Client: The target is a BRCT domain of DNA topoisomerase 2-binding protein 1-A from Xenopus laevis.

Target sequence: SKEETLKERRFQLSSLDPQERIDYSQLIEELGGVVIEKQCFDPSCTHIVVGHPLRNEKYLASMAAGKWVLHRSYLEACRAAKRFIQEEDYEW

Starting nanobody: QVQLQESGGGLVQPGGSLRLSCAASGTTSRLYFMGWYRQAPGKERELVASIAKRDTTVYAESVEGRFTISRDNVKNTLYLQMNSLKPEDTAMYYCRDLFTDSWGQGTQVTVSS

In silico complex, binder last:
Amino acid sequence: SKEETLKERRFQLSSLDPQERIDYSQLIEELGGVVIEKQCFDPSCTHIVVGHPLRNEKYLASMAAGKWVLHRSYLEACRAAKRFIQEEDYEW
Amino acid sequence: QVQLQESGGGLVQPGGSLRLSCAASGTTSRLYFMGWYRQAPGKERELVASIAKRDTTVYAESVEGRFTISRDNVKNTLYLQMNSLKPEDTAMYYCRDLFTDSWGQGTQVTVSS
Repeated sequence: SKEETLKERRFQLSSLDPQERIDYSQLIEELGGVVIEKQCFDPSCTHIVVGHPLRNEKYLASMAAGKWVLHRSYLEACRAAKRFIQEEDYEW
Repeated sequence: QVQLQESGGGLVQPGGSLRLSCAASGTTSRLYFMGWYRQAPGKERELVASIAKRDTTVYAESVEGRFTISRDNVKNTLYLQMNSLKPEDTAMYYCRDLFTDSWGQGTQVTVSS
């Protein structure tokens, strides 16, 4: 699985409003993750968190091959737990 | 479009219990990613409990062991059982569908002697 190769959690955020993006970026950094600010897909990411349903799911899926593609609820749960939690149940 | 309506709030003494309900209606909600949030006067809204696919739950430390989130997909309803209530639990409680980013209007919980 992805866990054996991951030493650093690198997040891209997609389809979030500006305030959510700021808030989730701050949260990710507080928990020890890295936020990639690049607007387009960055293959160095390990996680992509999507805030709203995407019309281009096929495009995102192809870009995210081998990456966690997660619902925003993942980060909300991480906030409550004060740590990065297991990703599996928060996948699209 | 999902619509969420909370109920079950009220005035209760410390040590008491309340059960909040959030009825979901609309054509898109599956209740897969749901949360209860609360906002006390002068404070930011905070997640209290969440439930994800396959009933994975996460709780804020301040309520763990006292609150239980659950859902009934037949009734399309989300619940928050609140036991051993403390004055610090006084807040407006909101249901949120995290998939559609929809919020209910809130239900007030007041814990006072």

Consultant: All structures and binding outcomes here are computed predictions, not measurements.

Client: The first round puts T56L in the binder's CDR2, numbering sequentially along the chain. How does it fare?

Consultant: It scores far below the starting design. T56 lies against the target's D89 and hydrogen-bonds to it, while the leucine variant has no reliable predicted placement. Leucine lacks the hydroxyl and would set a larger, greasy group beside a carboxylate, a plausible source of trouble. The starting sequence remains the working design.

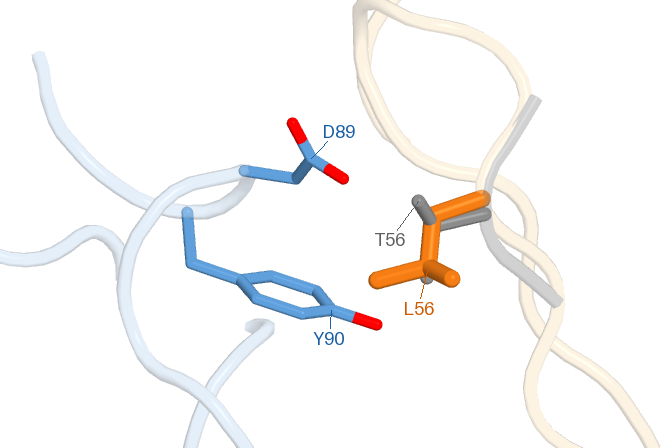
Binder replacement T56L near target D89 and Y90, with the old side chain gray, the new one orange and target residues blue. These views use one predicted model apiece and draw its polar contacts as dashes; some don't hold up in repeat predictions, and the text doesn't count them.

Client: What about A52I, in the same loop?

Consultant: Computed binding goes down sharply. The binder's A52 rests its methyl group against target Y90, and with isoleucine the complex becomes uncertain. There may be too little room by that ring for a branched side chain.

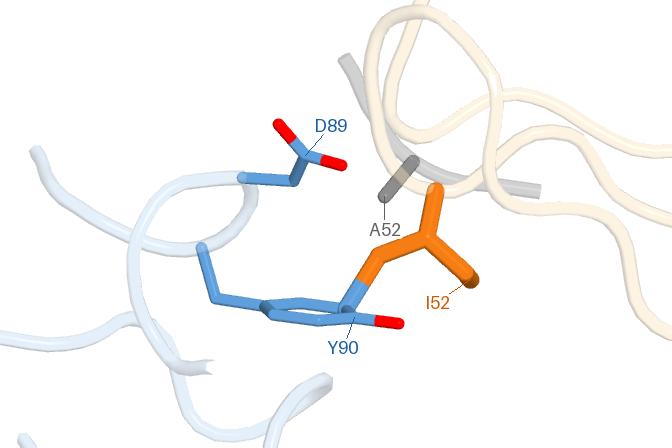
Binder replacement A52I, with target D89 and Y90.

Client: And S50V/L98E, spanning CDR2 and CDR3?

Consultant: The pair is computed to be strongly unfavorable. Binder S50 only grazes target A77, but L98 nestles against the target's S73 and E76 and makes a backbone hydrogen bond to its H71. The variant cannot be placed with confidence. Glutamate beside target E76 could be repelled, though its effect cannot be separated from the valine's.

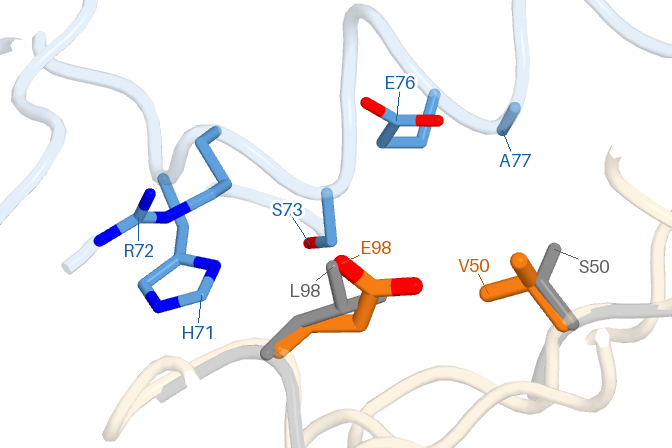
Binder replacements S50V/L98E laid onto the earlier design's pose, with target H71, R72, S73, E76 and A77.

Client: How does T56S/L98E compare with the working design?

Consultant: It scores far below, and no dependable arrangement emerges. Serine keeps a hydroxyl that could reach target D89 but loses threonine's methyl, while glutamate again puts a charge where leucine fits against target S73 and E76. Suspicion falls on L98E, shared with the previous round, although neither round isolates it.

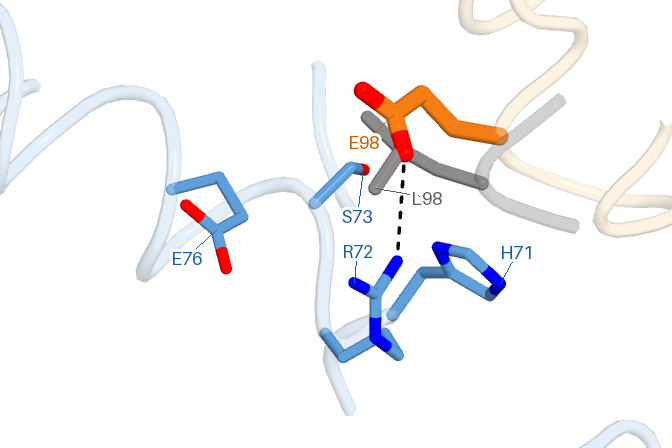
Binder replacement L98E, with target H71, R72, S73 and E76.

Client: What does R96K do in CDR3?

Consultant: It is expected to hurt a great deal. Binder R96 sits near the like-charged target R72, and lysine retains that charge, yet the binding mode becomes unclear. Arginine's reach or its broad hydrogen-bonding group may matter, but the nearby positive charge does not explain the loss.

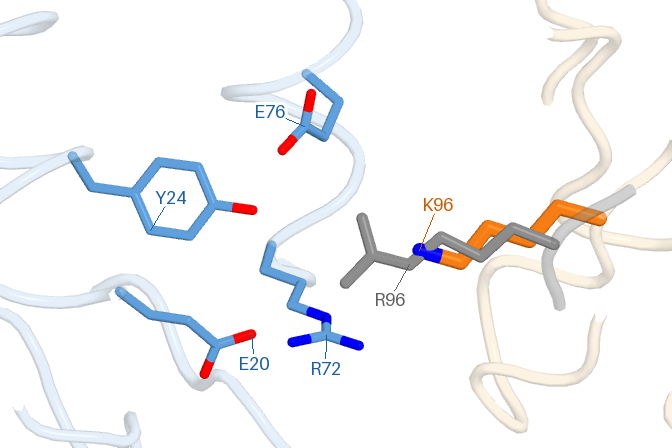
Binder replacement R96K, with target E20, Y24, R72 and E76.

Client: Next is F33L/S50R, in CDR1 and CDR2.

Consultant: Computed binding goes down steeply. The binder's F33 ring lies against target H71, S73 and Y90, and S50 just brushes target A77. The variant has no trustworthy pose. Leucine gives up the flat ring, and arginine adds bulk and charge in place of a small residue, so either could be responsible.

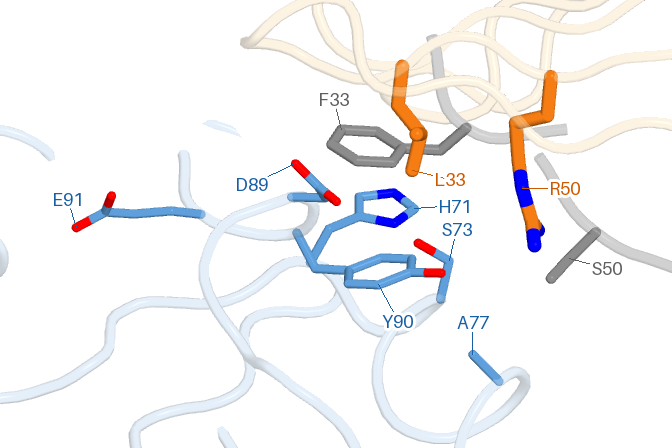
Binder replacements F33L/S50R, with target H71, S73, A77, D89, Y90 and E91.

Client: What happens with R54G in CDR2?

Consultant: This is computed to be unfavorable. Binder R54 forms salt bridges with target E88 and D89 and leans on the latter. Glycine keeps only a faint contact with D89, so the cost probably comes from leaving this acidic loop without its positive partner.

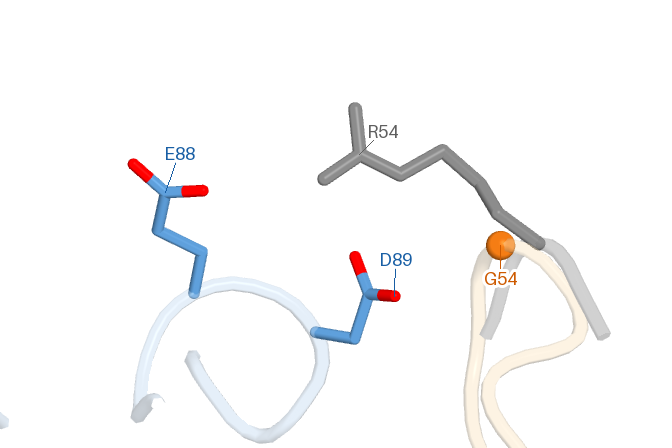
Binder replacement R54G, with target E88 and D89.

Client: And A52L?

Consultant: It scores far below the working design. Where alanine fits against target Y90, leucine leaves the binder without a convincing placement. Leucine branches farther from the backbone than isoleucine and also fails, which suggests that size is the difficulty.

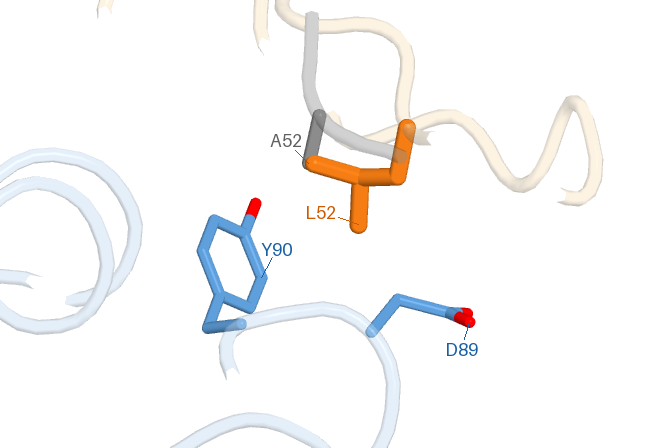
Binder replacement A52L, with target D89 and Y90.

Client: How does R54S turn out?

Consultant: It is expected to hurt. The variant's position on the target is uncertain, so its contacts cannot be described. Serine is short and neutral and, like glycine, cannot reproduce arginine's salt bridges to target E88 and D89. The working design is still the starting sequence.

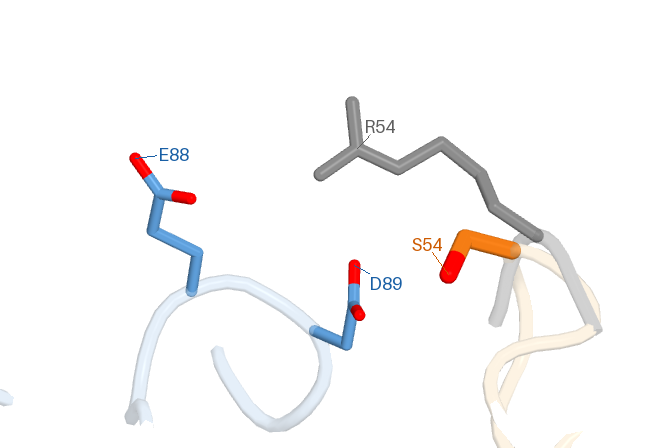
Binder replacement R54S, with target E88 and D89.

Client: What about D101N in CDR3?

Consultant: Computed binding goes up, and D101N enters the working design. Binder D101 has a salt bridge to target R72 but also lies near the negative target E20. Asparagine, similar in shape but neutral, still rests against R72 while shedding both charge interactions. Relief from the repulsion apparently outweighs the lost bridge, so a charge is best judged against all its neighbors.

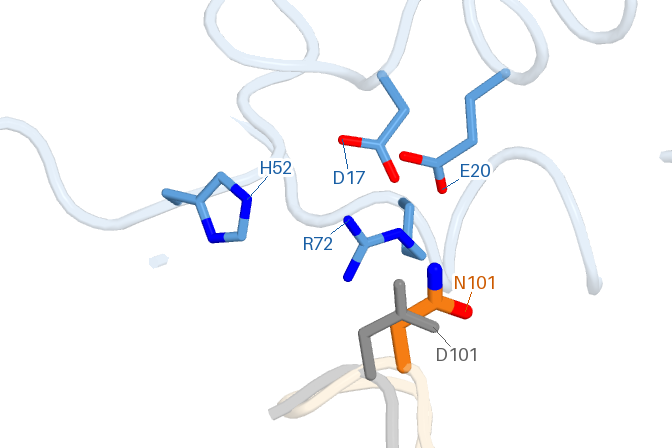
Binder replacement D101N, with target D17, E20, H52 and R72.

Client: On that background, what does V58T do in CDR2?

Consultant: It scores below the new working design. Binder V58 touches target A77 and A81, whereas threonine keeps only A77, and the binder's framework residue L47 also loses contact with target A80. Threonine is about valine's size, so its hydroxyl is probably a poor match for this nonpolar patch of alanines.

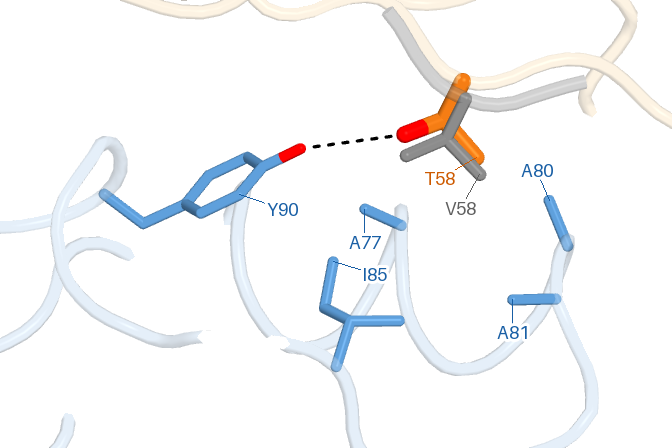
Binder replacement V58T, with target A77, A80, A81, I85 and Y90.

Client: And F33L by itself?

Consultant: It is computed to be highly unfavorable. With leucine replacing the ring that meets target H71, S73 and Y90, the complex is no longer well defined. This replacement is therefore damaging even without S50R, perhaps because a forked, nonpolar side chain fits poorly among those residues.

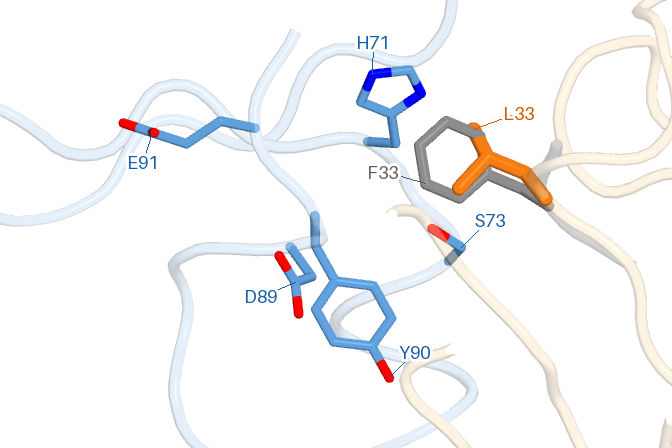
Binder replacement F33L, with target H71, S73, D89, Y90 and E91.

Client: What is the result for K53N in CDR2?

Consultant: Computed binding goes down. In the working design, binder K53 only skims target D89, E91 and W92. Asparagine skims the first two, and the neighboring binder R54 stops leaning on D89. With such light direct contacts, the cost may lie in how the whole loop sits.

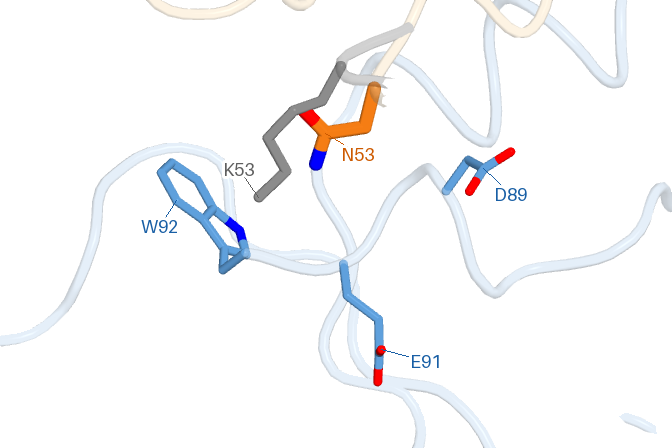
Binder replacement K53N, with target D89, E91 and W92.

Client: How does S50M fare, also in CDR2?

Consultant: It is expected to help, and joins D101N in the working design. Serine hardly reaches target A77, while methionine lies across target S73, E76 and A77. Binder K53 also settles against target D89, gaining a backbone-to-backbone hydrogen bond there and a bond to the backbone of target W92. Binder L47 loses its contacts with target E76 and A80, but the flexible methionine seems to compensate by filling unused space along the helix.

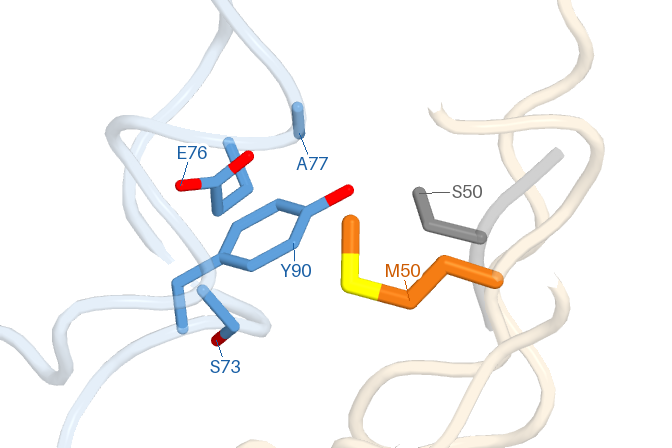
Binder replacement S50M, with target S73, E76, A77 and Y90.

Client: Then comes M50N/R54K.

Consultant: That scores far below the working design. Asparagine retains only target A77 among methionine's partners. Lysine scarcely reaches target D89, where arginine has a salt bridge along with a hydrogen bond to the target's E88 backbone. Binder K53 loses its recent gains too, and new contacts from binder L47 to target E76 and binder V58 to target A80 do not make up the difference. Both replacements shed contacts, so the blame may be shared.

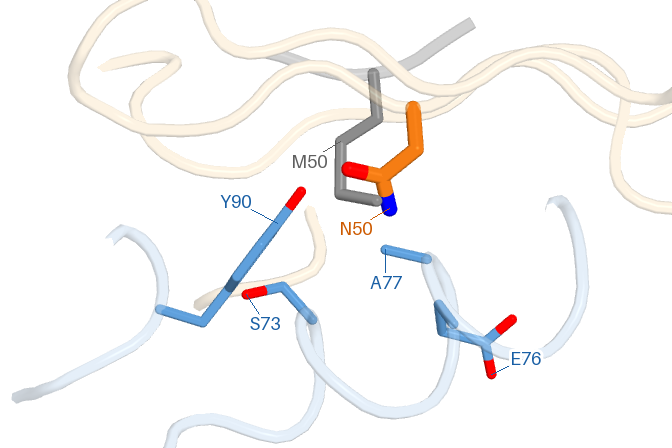
Binder replacement M50N, with target S73, E76, A77 and Y90.

Client: What about K53N/L98I?

Consultant: Together they are expected to hurt badly. Binder N53 still touches target D89 but lacks lysine's hydrogen bonds to the target backbone at D89, E91 and W92, and binder R54 loosens its hold on that loop. Isoleucine at 98 stays against target R72 and S73 and touches H71, but loses E76 and the backbone bond to H71. Binder F99 gains a backbone bond to target R72. K53N is unfavorable alone in an earlier round, so the isoleucine's share is unclear.

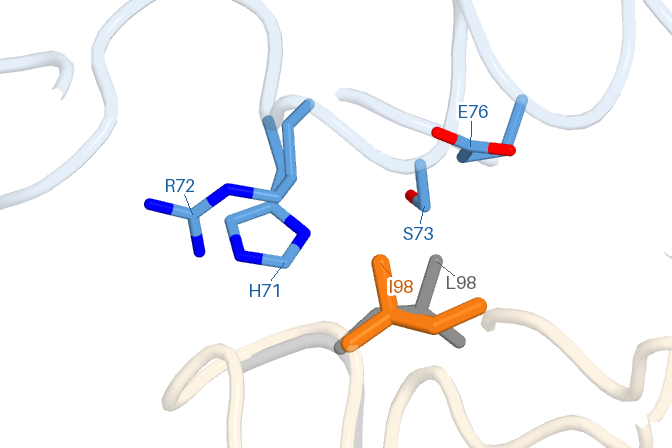
Binder replacement L98I, with target H71, R72, S73 and E76.

Client: And F33N/F99N, in CDR1 and CDR3?

Consultant: This pair scores above the working design, and both replacements are carried forward. Binder N33 gives up the ring's contact with target Y90 but stays against H71 and S73, adding a hydrogen bond to S73. Binder F99 rests on target H71 and W92, whereas N99 hydrogen-bonds to H71. Elsewhere, the binder loses M50's contact with target E76, K53's bond to target W92 and L98's bond to target H71. Amides may suit the polar histidine and serine by offering hydrogen bonds that neither phenylalanine nor leucine can, though neither replacement can be credited alone.

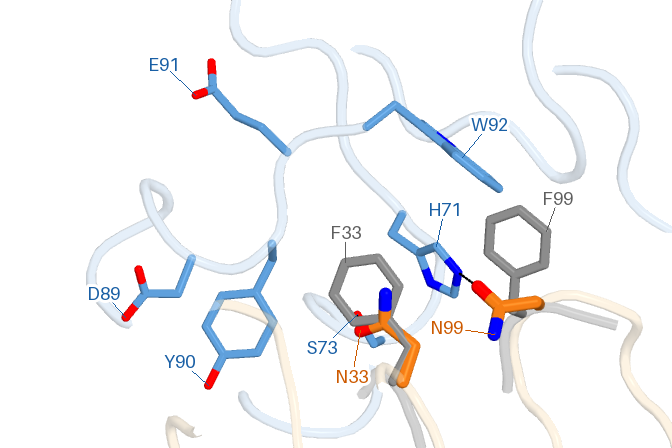
Binder replacements F33N/F99N, with target H71, S73, D89, Y90, E91 and W92.

Client: What does R54P/N101D do?

Consultant: Computed binding goes down a long way. Proline only grazes target D89, losing arginine's salt bridge there and its bond to the E88 backbone. Binder N101 rests against target R72, but the restored aspartate sits near the negative target D17 and E20 without recovering its old salt bridge. Binder N33 also fits less closely against target S73. Both changes plausibly worsen the charge match, in line with earlier rounds.

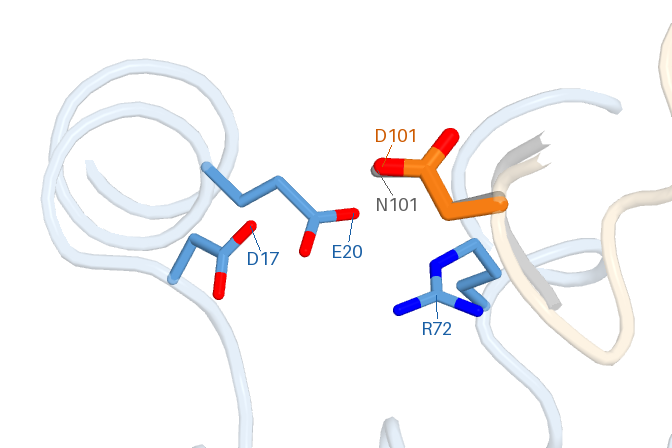
Binder replacement N101D, with target D17, E20 and R72.

Client: How about A52W/L98I?

Consultant: It is computed to be very unfavorable, with no credible placement, and the working design stands. Binder A52 fits against target Y90, while L98 lies along target R72, S73 and E76 with a backbone bond to R72. Tryptophan is bigger than either residue already rejected at 52, so crowding is likely, although L98I may contribute.

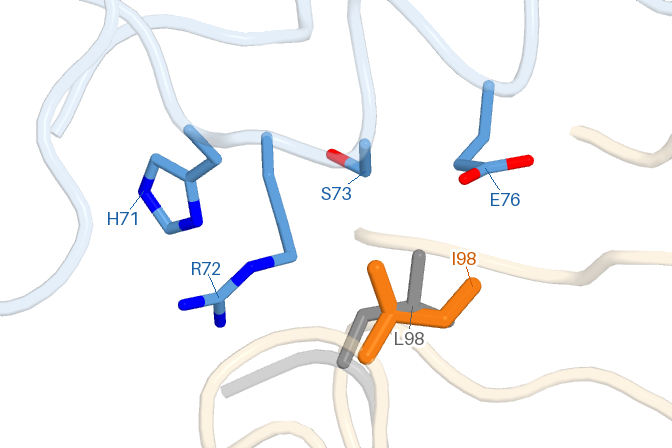
Binder replacement L98I, with target H71, R72, S73 and E76.

Client: Which design comes out best overall?

Consultant: The one carrying F33N/S50M/F99N/D101N. It scores far above the start, and its interface is predicted with confidence.

Final sequence: QVQLQESGGGLVQPGGSLRLSCAASGTTSRLYNMGWYRQAPGKERELVAMIAKRDTTVYAESVEGRFTISRDNVKNTLYLQMNSLKPEDTAMYYCRDLNTNSWGQGTQVTVSS

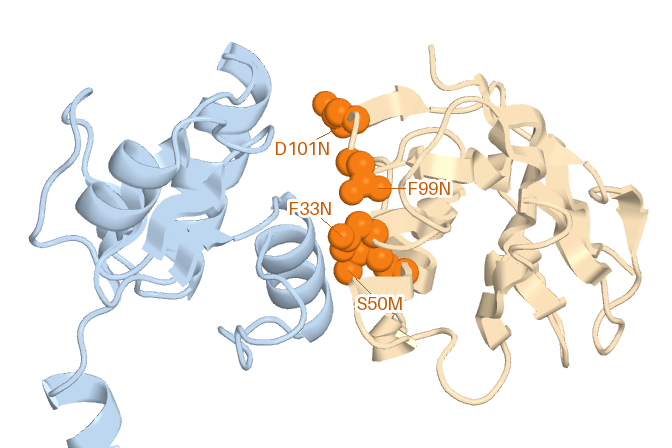
The final complex, with the target pale blue, the binder pale orange and side chains that differ from the start as orange spheres.

Client: So what does this target want from a binder?

Consultant: Along the target's loop from E88 to W92, the predictions favor long, positive side chains in CDR2. Binder R54 pairs with target D89, K53 bonds to the loop's backbone, and T56 offers D89 a hydroxyl. Binder position 52 is best kept as small as alanine beside target Y90.

Over the target's helix from R72 to A77, they favor nonpolar side chains at binder M50, V58 and L98, with polar partners around them. In the final model, the binder's framework Y37 hydrogen-bonds to target E76, and R96 forms a salt bridge with that same residue, a possible reason to keep arginine there. Binder N33 and N99, favored as a pair, supply hydrogen bonds to target S73 and H71, while neutral N101 meets target R72 without repelling E20.

The predictions argue against bulk at binder position 52, leucine at 33 or 56, asparagine at 53, threonine at 58, and giving up arginine at 54 or 96. They also disfavor negative charge at 101, and probably at 98, where the evidence comes only from paired replacements.